User: What strikes me first about this target, the bacterial DUF309 domain-containing protein, is a tryptophan on its helical surface, with lysines and an arginine further along. I have a 72-residue minibinder to improve against it.

Target sequence: MLNLAVPPWNALARGADLFNRGLHFDAHEVWEELWLELEDEPRLFVQGLIQLAAAGHKAFVQHQPRGCVKLLRSALEKLEAAPRDFLGIETRSFLRAVRRMLAEAERWNDGEIAGLHRTLMPRVVLIGPPAVGEE

Starting binder sequence: MKRVKLTPEQMAELKRLVKDPRNADELRRLLAEYAEANGYPPLEVEEVFPDDSPDTLSVWGNQGMYQFEVEQ

The two are predicted to dock like this:
């Protein structure tokens, strides 16, 4: 059973807090340390979270639409592969938010809009112990 | 994030290689060579992300995200 209060899973919660505060680079760094210790489906999903945070950095700090789109597409592929309600995240609403951000990022990259609103960043809400497939 | 500093010539070679999937093995080998020259452990490349800038290339590898960039 995954306990978000103890290592290594407390890093998931710390990264989520940083991510939701708009500190996408810091969330990226915290989640990379977690990712190094993970295997299988949890590792792939956390990679998706890291790439989503990197996309936010591309969008709001570097203002690079092509890099943002490429990272969002890659992140979404990994996040969509996860079981439902994985790692304490309600995946249906989370994935809807990621898809919405990607759609707007594609418009940005195509020159249809000048940039992204920060409100398009999904929030990572942890709502309970996720299922762990390693046992 | 791991930063890997390159010359303009090294970056131009990477950008040329990334355009053709047939270069995948050589691209991975060269990325690993440049990472090692910058003091990192052996790099095992998983994904390559072309960037907006001609001076950067983003790579996902065995230690996470790497940014290859032209030394200023």
């Amino acid at each position: 059973m995954l306990n978000l209060a103890v290592p290594p899973w407390n890093a998931l919660a710390r990264g989520a807090d940083l991510f939701n505060r708009g500190l996408h680079f810091d969330a990226h760094e915290v989640w990379e340390e977690l990712w190094l210790e993970l295997e299988d489906e949890p590792r792939l999903f956390v990679q998706g979270l890291i790439q989503l945070a990197a996309a936010g950095h591309k969008a709001f700090v570097q203002h690079q639409p092509r890099g943002c789109v490429k990272l969002l597409r890659s992140a979404l592929e990994k996040l969509e592969a996860a079981p439902r309600d994985f790692l304490g995240i309600e995946t249906r609403s989370f994935l809807r938010a990621v898809r919405r951000m990607l759609a707007e990022a594609e418009r940005w990259n195509d020159g249809e809009i000048a940039g992204l609103h920060r409100t398009l960043m999904p929030r990572v809400v942890l709502i309970g112990p996720p299922a762990v497939g390693e046992e | 994030m791991k930063r890997v500093k390159l010359t303009p010539e090294q970056m131009a070679e990477l950008k040329r290689l990334v355009k053709d999937p047939r270069n995948a093995d050589e691209l991975r080998r060269l990325l690993a060579e440049y990472a090692e020259a910058n003091g990192y452990p052996p790099l095992e490349v998983e994904e390559v992300f072309p960037d907006d800038s001609p001076d950067t290339l983003s790579v996902w590898g065995n230690q996470g995200m790497y940014q290859f960039e032209v030394e200023q």

How does the binder meet that surface?

Reply: The target's Trp35 lies under the binder's Trp60, which also touches the target's Gln47, Ile50 and Gln51. Elsewhere, the binder's Phe49 packs against target Lys70, Leu71 and Ser74, while its Glu47 and Asp51 form salt bridges with target Lys78 and Lys58. Everything here is computed, not measured: the structures are predicted, and each change is judged by how a structure prediction model rates the interface. Whether any version really binds is unknown.

User: Take the first candidate, then: W60D, G61S and Q63G, all in or beside strand 3 of the binder. What happens?

Reply: Predicted affinity falls sharply, so the starting design remains the working design. Trp60 covers four target residues, whereas Gly61 and Gln63 only graze the site near Trp35. With the changes, the model no longer places the binder confidently, so no new contacts can be read. A likely reason is that a small, charged aspartate cannot replace the broad aromatic surface of Trp60, though the three changes were made together.

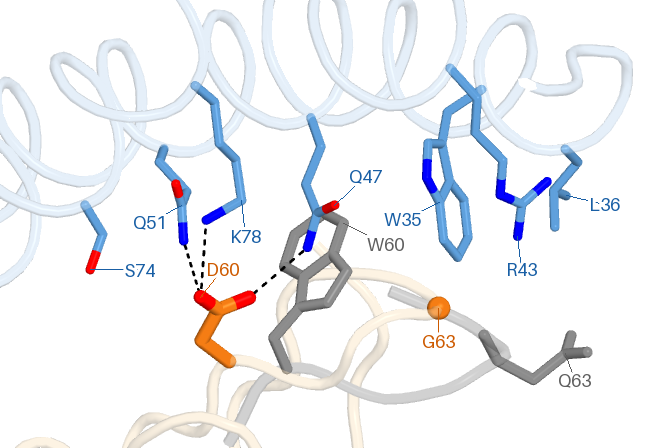
W60D and Q63G near the target's Trp35, Gln47 and Gln51, with old side chains in gray, new ones in orange and target residues in blue. Each close-up shows one of several predicted models, with close polar atoms joined by dashes; a bond that most other predictions lack is treated as absent in the text.

User: The next candidate combines V18A in helix 1 with M65L and Q67E in strand 4. How does it compare?

Reply: Predicted affinity increases by a large margin, and all three changes carry forward. Residue 18 has no steady target contact before or after. Leu65 keeps its backbone hydrogen bond to target Glu32 and now packs on His28. Gln67 only brushed Lys58 and Gln62; Glu67 forms a salt bridge with that lysine and a hydrogen bond to that glutamine. The added negative charge facing a lysine probably helps, but the gain belongs to the set.

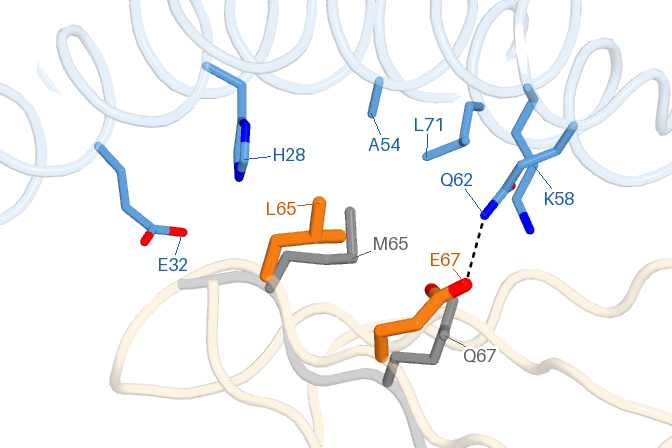
M65L and Q67E beside the target's His28, Glu32, Lys58 and Gln62.

User: On that new working design, what do R3I, D51L and T56E do?

Reply: They bring a large drop in predicted affinity, and none is kept. Asp51, in a loop, held target Lys58 by a salt bridge and packed on Gln64; Leu51 makes only slight contact with Lys58 and Arg66. Glu56 does gain a salt bridge with Lys58 and a hydrogen bond to Gln64, while Ile3 loses a minor touch on Phe25. Backbone hydrogen bonds from Met1 to Glu29 and from Ser53 to Gln64 also vanish. Perhaps the new charge at 56 cannot make up for the one lost at 51.

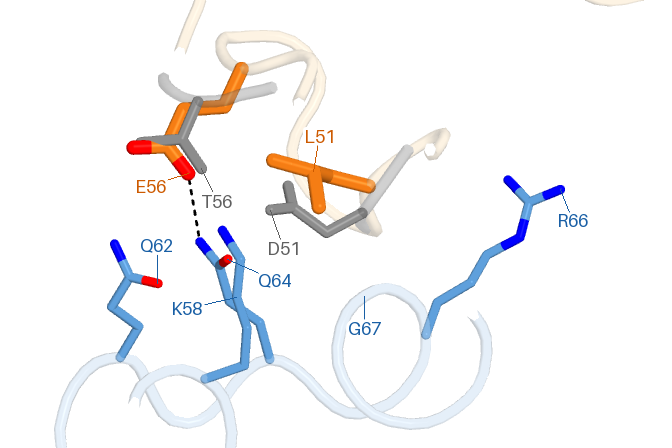
D51L and T56E around the target's Lys58, Gln64 and Arg66.

User: Now E46W, F49E and D52K, along strand 2 and the loop after it?

Reply: Predicted affinity decreases greatly, leaving the working design as it was. Glu46 made only passing contact with target Gln47. Phe49 packed on Lys70, Leu71 and Ser74, and Asp52 paired with Arg66 in a salt bridge. The new placement is too uncertain to interpret. One plausible cause is charge: Lys52 would put a positive group where the target already has Arg66.

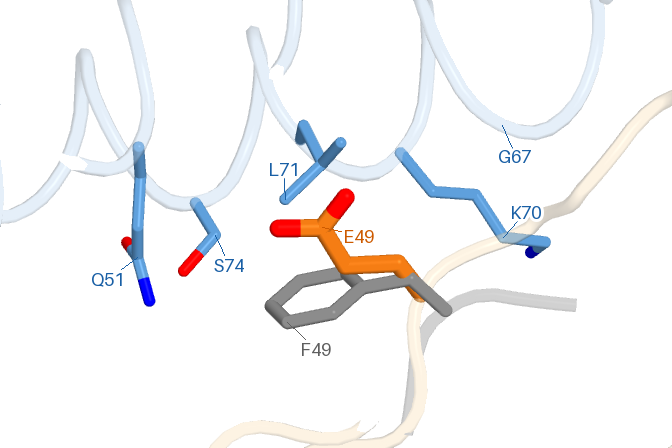
F49E laid onto the earlier design's pose, near the target's Lys70, Leu71 and Ser74.

User: What about gentler swaps at the same sites: F49Y and W60Y, which stay aromatic, plus D52Q?

Reply: Again predicted affinity falls far, and the working design stands. Phe49 and Trp60 had their packing on the target, and Asp52 its salt bridge with Arg66, but the model finds no trustworthy position for the new trio. Gln52 has no charge to offer Arg66, and Tyr60 is smaller than tryptophan, so either may contribute. The candidate cannot say which change matters most.

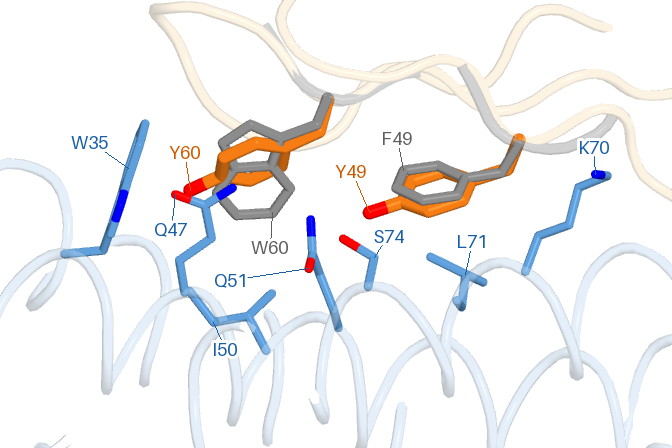
F49Y and W60Y laid onto the earlier design's pose, near the target's Trp35, Ile50, Lys70 and Leu71.

User: And R3F, F49E and W60N together?

Reply: There is a steep decrease in predicted affinity, so these are dropped. This time the binder settles in a different pose. Phe3 packs on target Lys58, Glu49 forms a salt bridge with Lys78 and a hydrogen bond to Gln47, and Asn60 touches Trp35 and hydrogen-bonds to Gln47. The likely cost is the nonpolar surface lost at 49 and 60, which these polar contacts don't appear to repay.

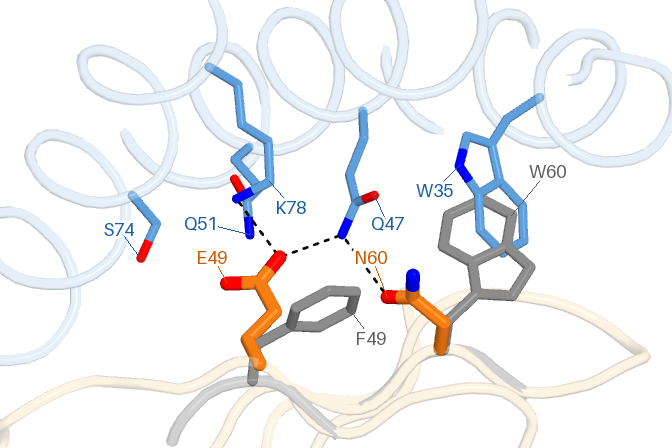
F49E and W60N, with the old binder laid onto the new pose, near the target's Trp35, Gln47 and Lys78.

User: Suppose the working design takes Q63G and L65F. Where does that lead?

Reply: Predicted affinity falls, though less drastically, and neither change is adopted. Phe65 reaches more of the target than Leu65 did: His28, Ile50, Gln51, Ala54 and Leu71, with the backbone hydrogen bond to Glu32 intact. Gly63 still makes only light contact. Elsewhere, Lys2 loses its salt bridge with Glu32, Ser53 its backbone hydrogen bond to Gln64, and Trp60 its packing on Gln51. The larger ring may disturb its neighbors, but Q63G could share the blame.

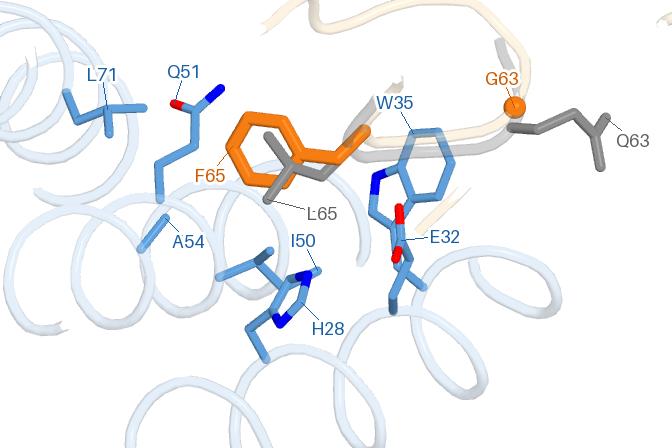
L65F and Q63G near the target's His28, Glu32, Ile50 and Leu71.

User: L65F also appears with P50D and L57V. How does that candidate do?

Reply: Predicted affinity is essentially unchanged, and the working design is retained. Phe65 makes the same broad contacts as before, and residue 57 never touches the target steadily. Asp50 gives up proline's packing on Lys70 but gains backbone hydrogen bonds to Arg66 and Lys70. Asp52 gains contacts too, while Ser53 and Ser58 lose hydrogen bonds and Trp60 again leaves Gln51. Gains and losses may roughly cancel.

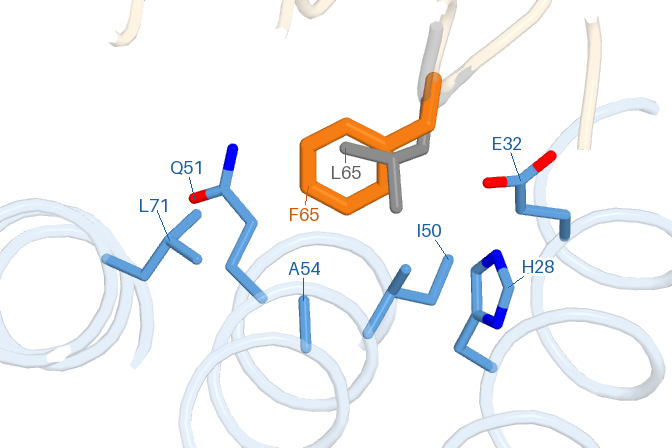
L65F near the target's His28, Glu32, Ile50, Gln51, Ala54 and Leu71.

User: Next come F49L, G64R and E67R. What is the effect?

Reply: Predicted affinity drops heavily, and nothing carries over. Phe49 had its packing, Gly64 barely met Glu32 and Trp35, and Glu67 had its salt bridge with Lys58 and hydrogen bond to Gln62. No reliable pose replaces them. Arg67 would bring positive charge toward a lysine, a probable liability, and Leu49 lacks an aromatic ring.

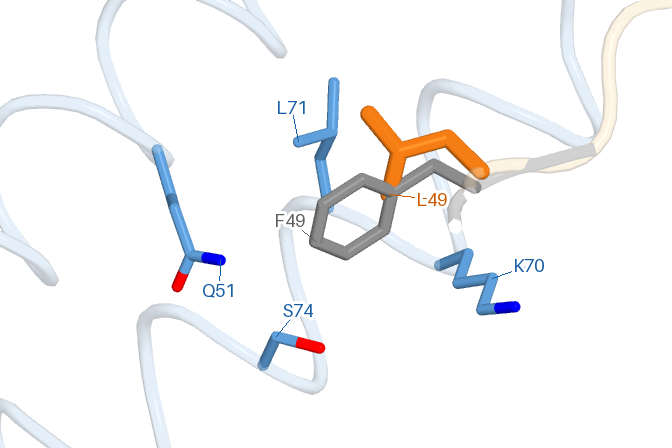
F49L near the target's Gln51, Lys70, Leu71 and Ser74.

User: Does F49L do any differently alongside M1V and E47Q?

Reply: It does not: predicted affinity decreases strongly here too, and the working design holds. Met1 packed on target Phe25 and His28, with a backbone hydrogen bond to Glu29. Glu47 bridged Lys78 and hydrogen-bonded to Gln47, Gln51 and Ser74. The modelled binder loses its confident placement. Glutamine cannot keep a salt bridge, which may be part of the cause.

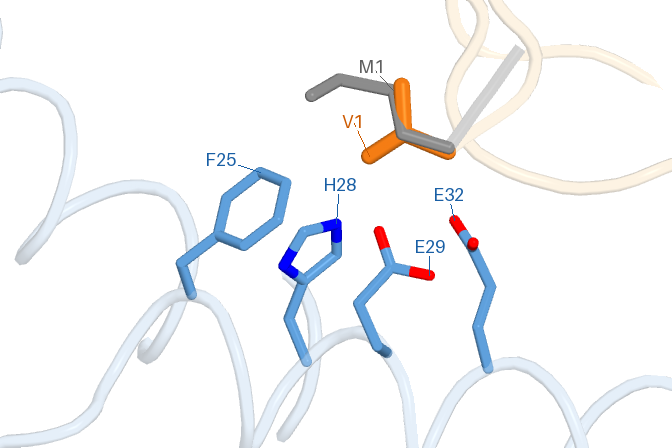
M1V near the target's Phe25, His28, Glu29 and Glu32.

User: Here is a smaller pair, M1L and E67Q. What do they do?

Reply: Together they cause a large fall in predicted affinity, and both are set aside. Leu1 still packs on Phe25 and keeps the backbone hydrogen bond to Glu29, but loses His28. Gln67 slips back to faint contact with Lys58 and Gln62, and hydrogen bonds from Ser53 and Ser58 go as well. Losing the negative charge opposite Lys58 is a reasonable suspect.

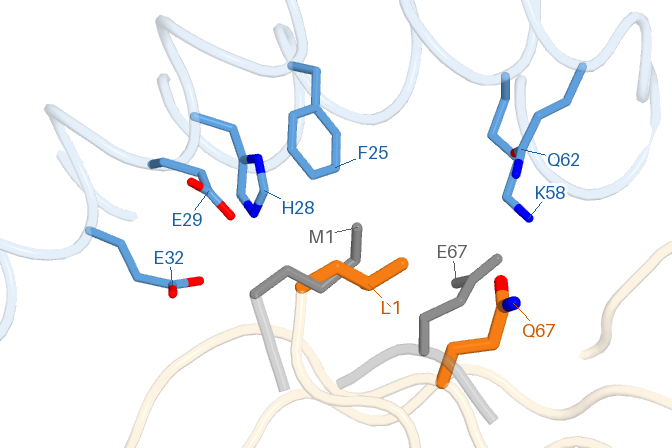
M1L and E67Q near the target's Phe25, His28, Lys58 and Gln62.

User: And V48I in strand 2 with S58D in strand 3?

Reply: Predicted affinity rises, and both changes join the working design. Residue 48 has no steady target contact either way. Ser58 had a hydrogen bond to target Lys58; Asp58 forms a salt bridge with it. Met1 also gains a backbone hydrogen bond to Glu32. Opposite charges meeting at Lys58 probably help, though V48I was not tested apart.

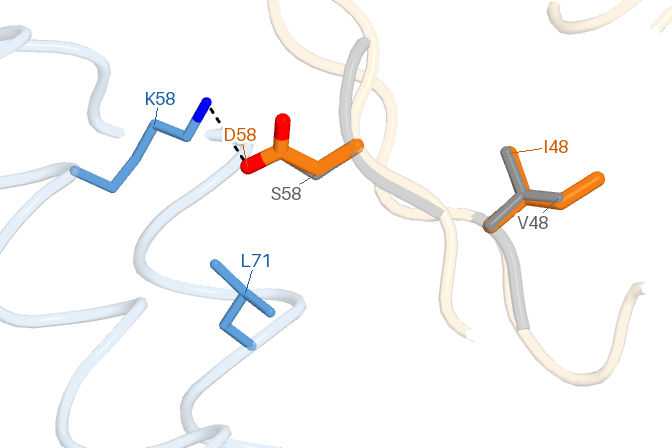
S58D and V48I near the target's Lys58 and Leu71.

User: With those in place, what of E47F and L65I?

Reply: Predicted affinity falls by a wide margin, so both are left out. Glu47 held Lys78 by a salt bridge and hydrogen-bonded to Gln51 and Ser74; Leu65 supplied a backbone hydrogen bond to Glu32. The replacement interface can't be modelled with confidence. Phenylalanine offers no charge for Lys78, which may explain part of the loss.

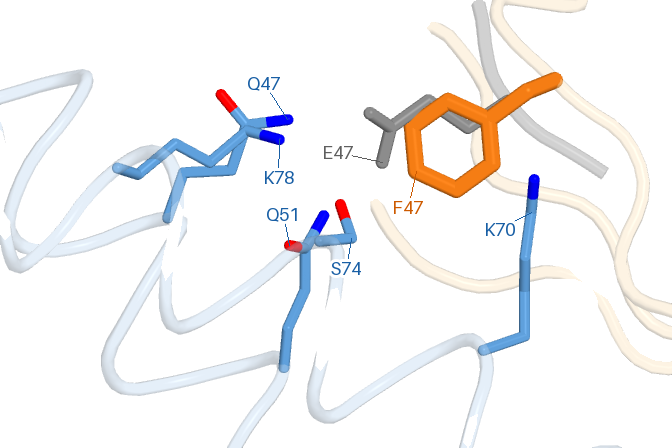
E47F near the target's Gln51, Ser74 and Lys78.

User: How about P50S, S53R and E67K?

Reply: The result is a severe decrease in predicted affinity, with no change to the working design. Pro50 packed on Lys70, Ser53 met Gln64 through packing and a backbone hydrogen bond, and Glu67 hydrogen-bonded to Gln62. None of this survives in a dependable pose. Two added positive charges beside a lysine- and arginine-rich surface are a likely handicap.

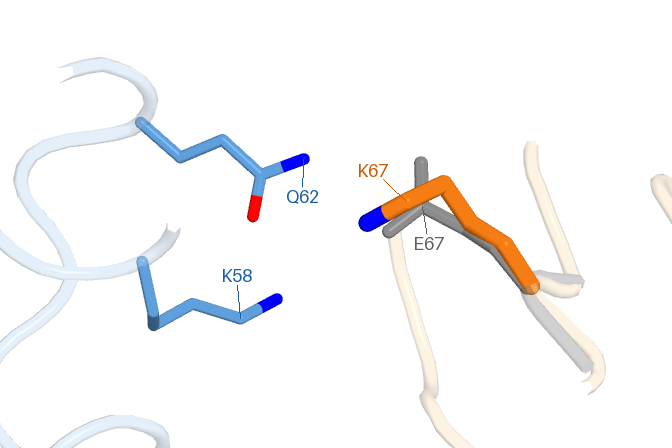
E67K laid onto the earlier design's pose, near the target's Lys58 and Gln62.

User: D51S with E67R?

Reply: Predicted affinity decreases markedly once more, and the pair is rejected. Asp51 loses its salt bridge with Lys58 and its packing on Gln64, leaving Ser51 a weak touch on Arg66. Arg67 sits near Lys58, like charge against like. Those two charge effects probably work in the same direction, so their shares can't be separated.

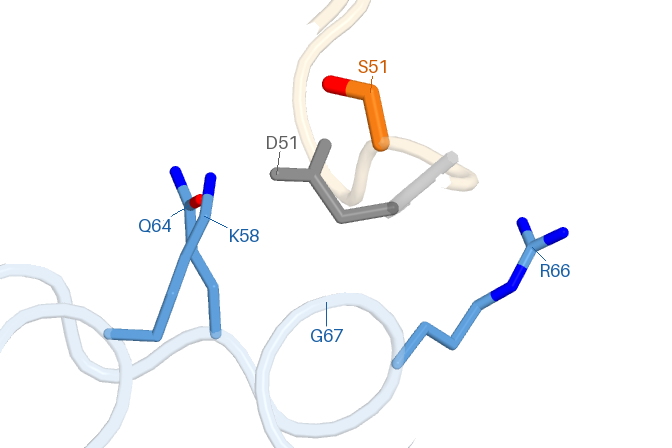
D51S near the target's Lys58, Gln64, Arg66 and Gly67.

User: Finally, F49S, W60T and L65Y?

Reply: Predicted affinity falls steeply, and the working design is unchanged. Phe49 and Trp60 had provided the packing described earlier, and Leu65 the backbone hydrogen bond to Glu32. No confident arrangement emerges. Serine and threonine are much smaller than the aromatics they replace, so lost contact surface is the likeliest reason.

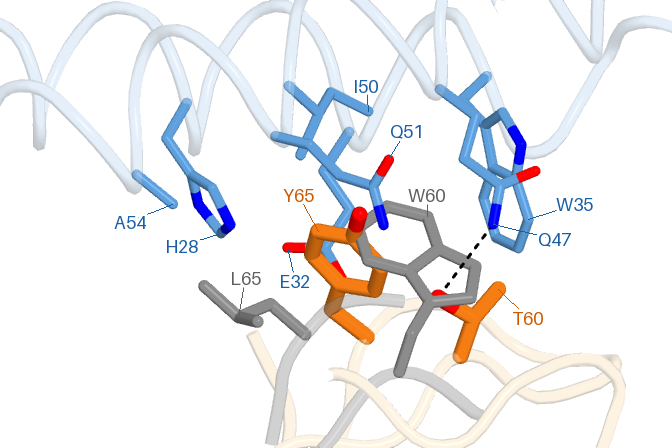
L65Y and W60T near the target's His28, Glu32, Trp35, Ile50 and Gln51.

User: Which design comes out best overall, and what does it contain?

Reply: The best is the start plus V18A, V48I, S58D, M65L and Q67E, with predicted affinity far above the starting design's.

Final binder sequence: MKRVKLTPEQMAELKRLAKDPRNADELRRLLAEYAEANGYPPLEVEEIFPDDSPDTLDVWGNQGLYEFEVEQ

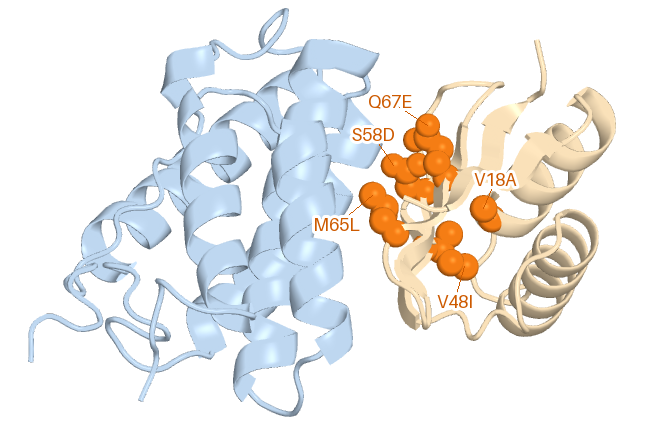
The whole final complex, with the target in pale blue, the binder in pale orange and the side chains that differ from the start as orange spheres.

User: So what does this target want from a binder?

Reply: The predictions favor large aromatics at two binder positions: Trp60 over target Trp35 and Ile50, and Phe49 against Lys70 and Leu71. Every replacement tried at either one, even tyrosine, came with a large predicted loss, though always alongside other changes.

Around them, the predictions favor negative charge facing the target's basic residues: Glu47 toward Lys78, Asp51 and Asp58 toward Lys58, and Asp52 toward Arg66. Glu67 suits the edge near Lys58 and Gln62; candidates with glutamine, lysine or arginine there all did much worse. Avoid placing positive charge on this side, or trading these acids for neutral residues.

At the other edge, Met1 looks worth keeping against Phe25 and His28, since candidates with valine or leucine fell. Leu65 is the safest choice seen at its position: phenylalanine gave a loss once and no real change once, while isoleucine and tyrosine appeared only in candidates that fell far. Because changes were nearly always tested in groups, these are leanings for each position, not proof.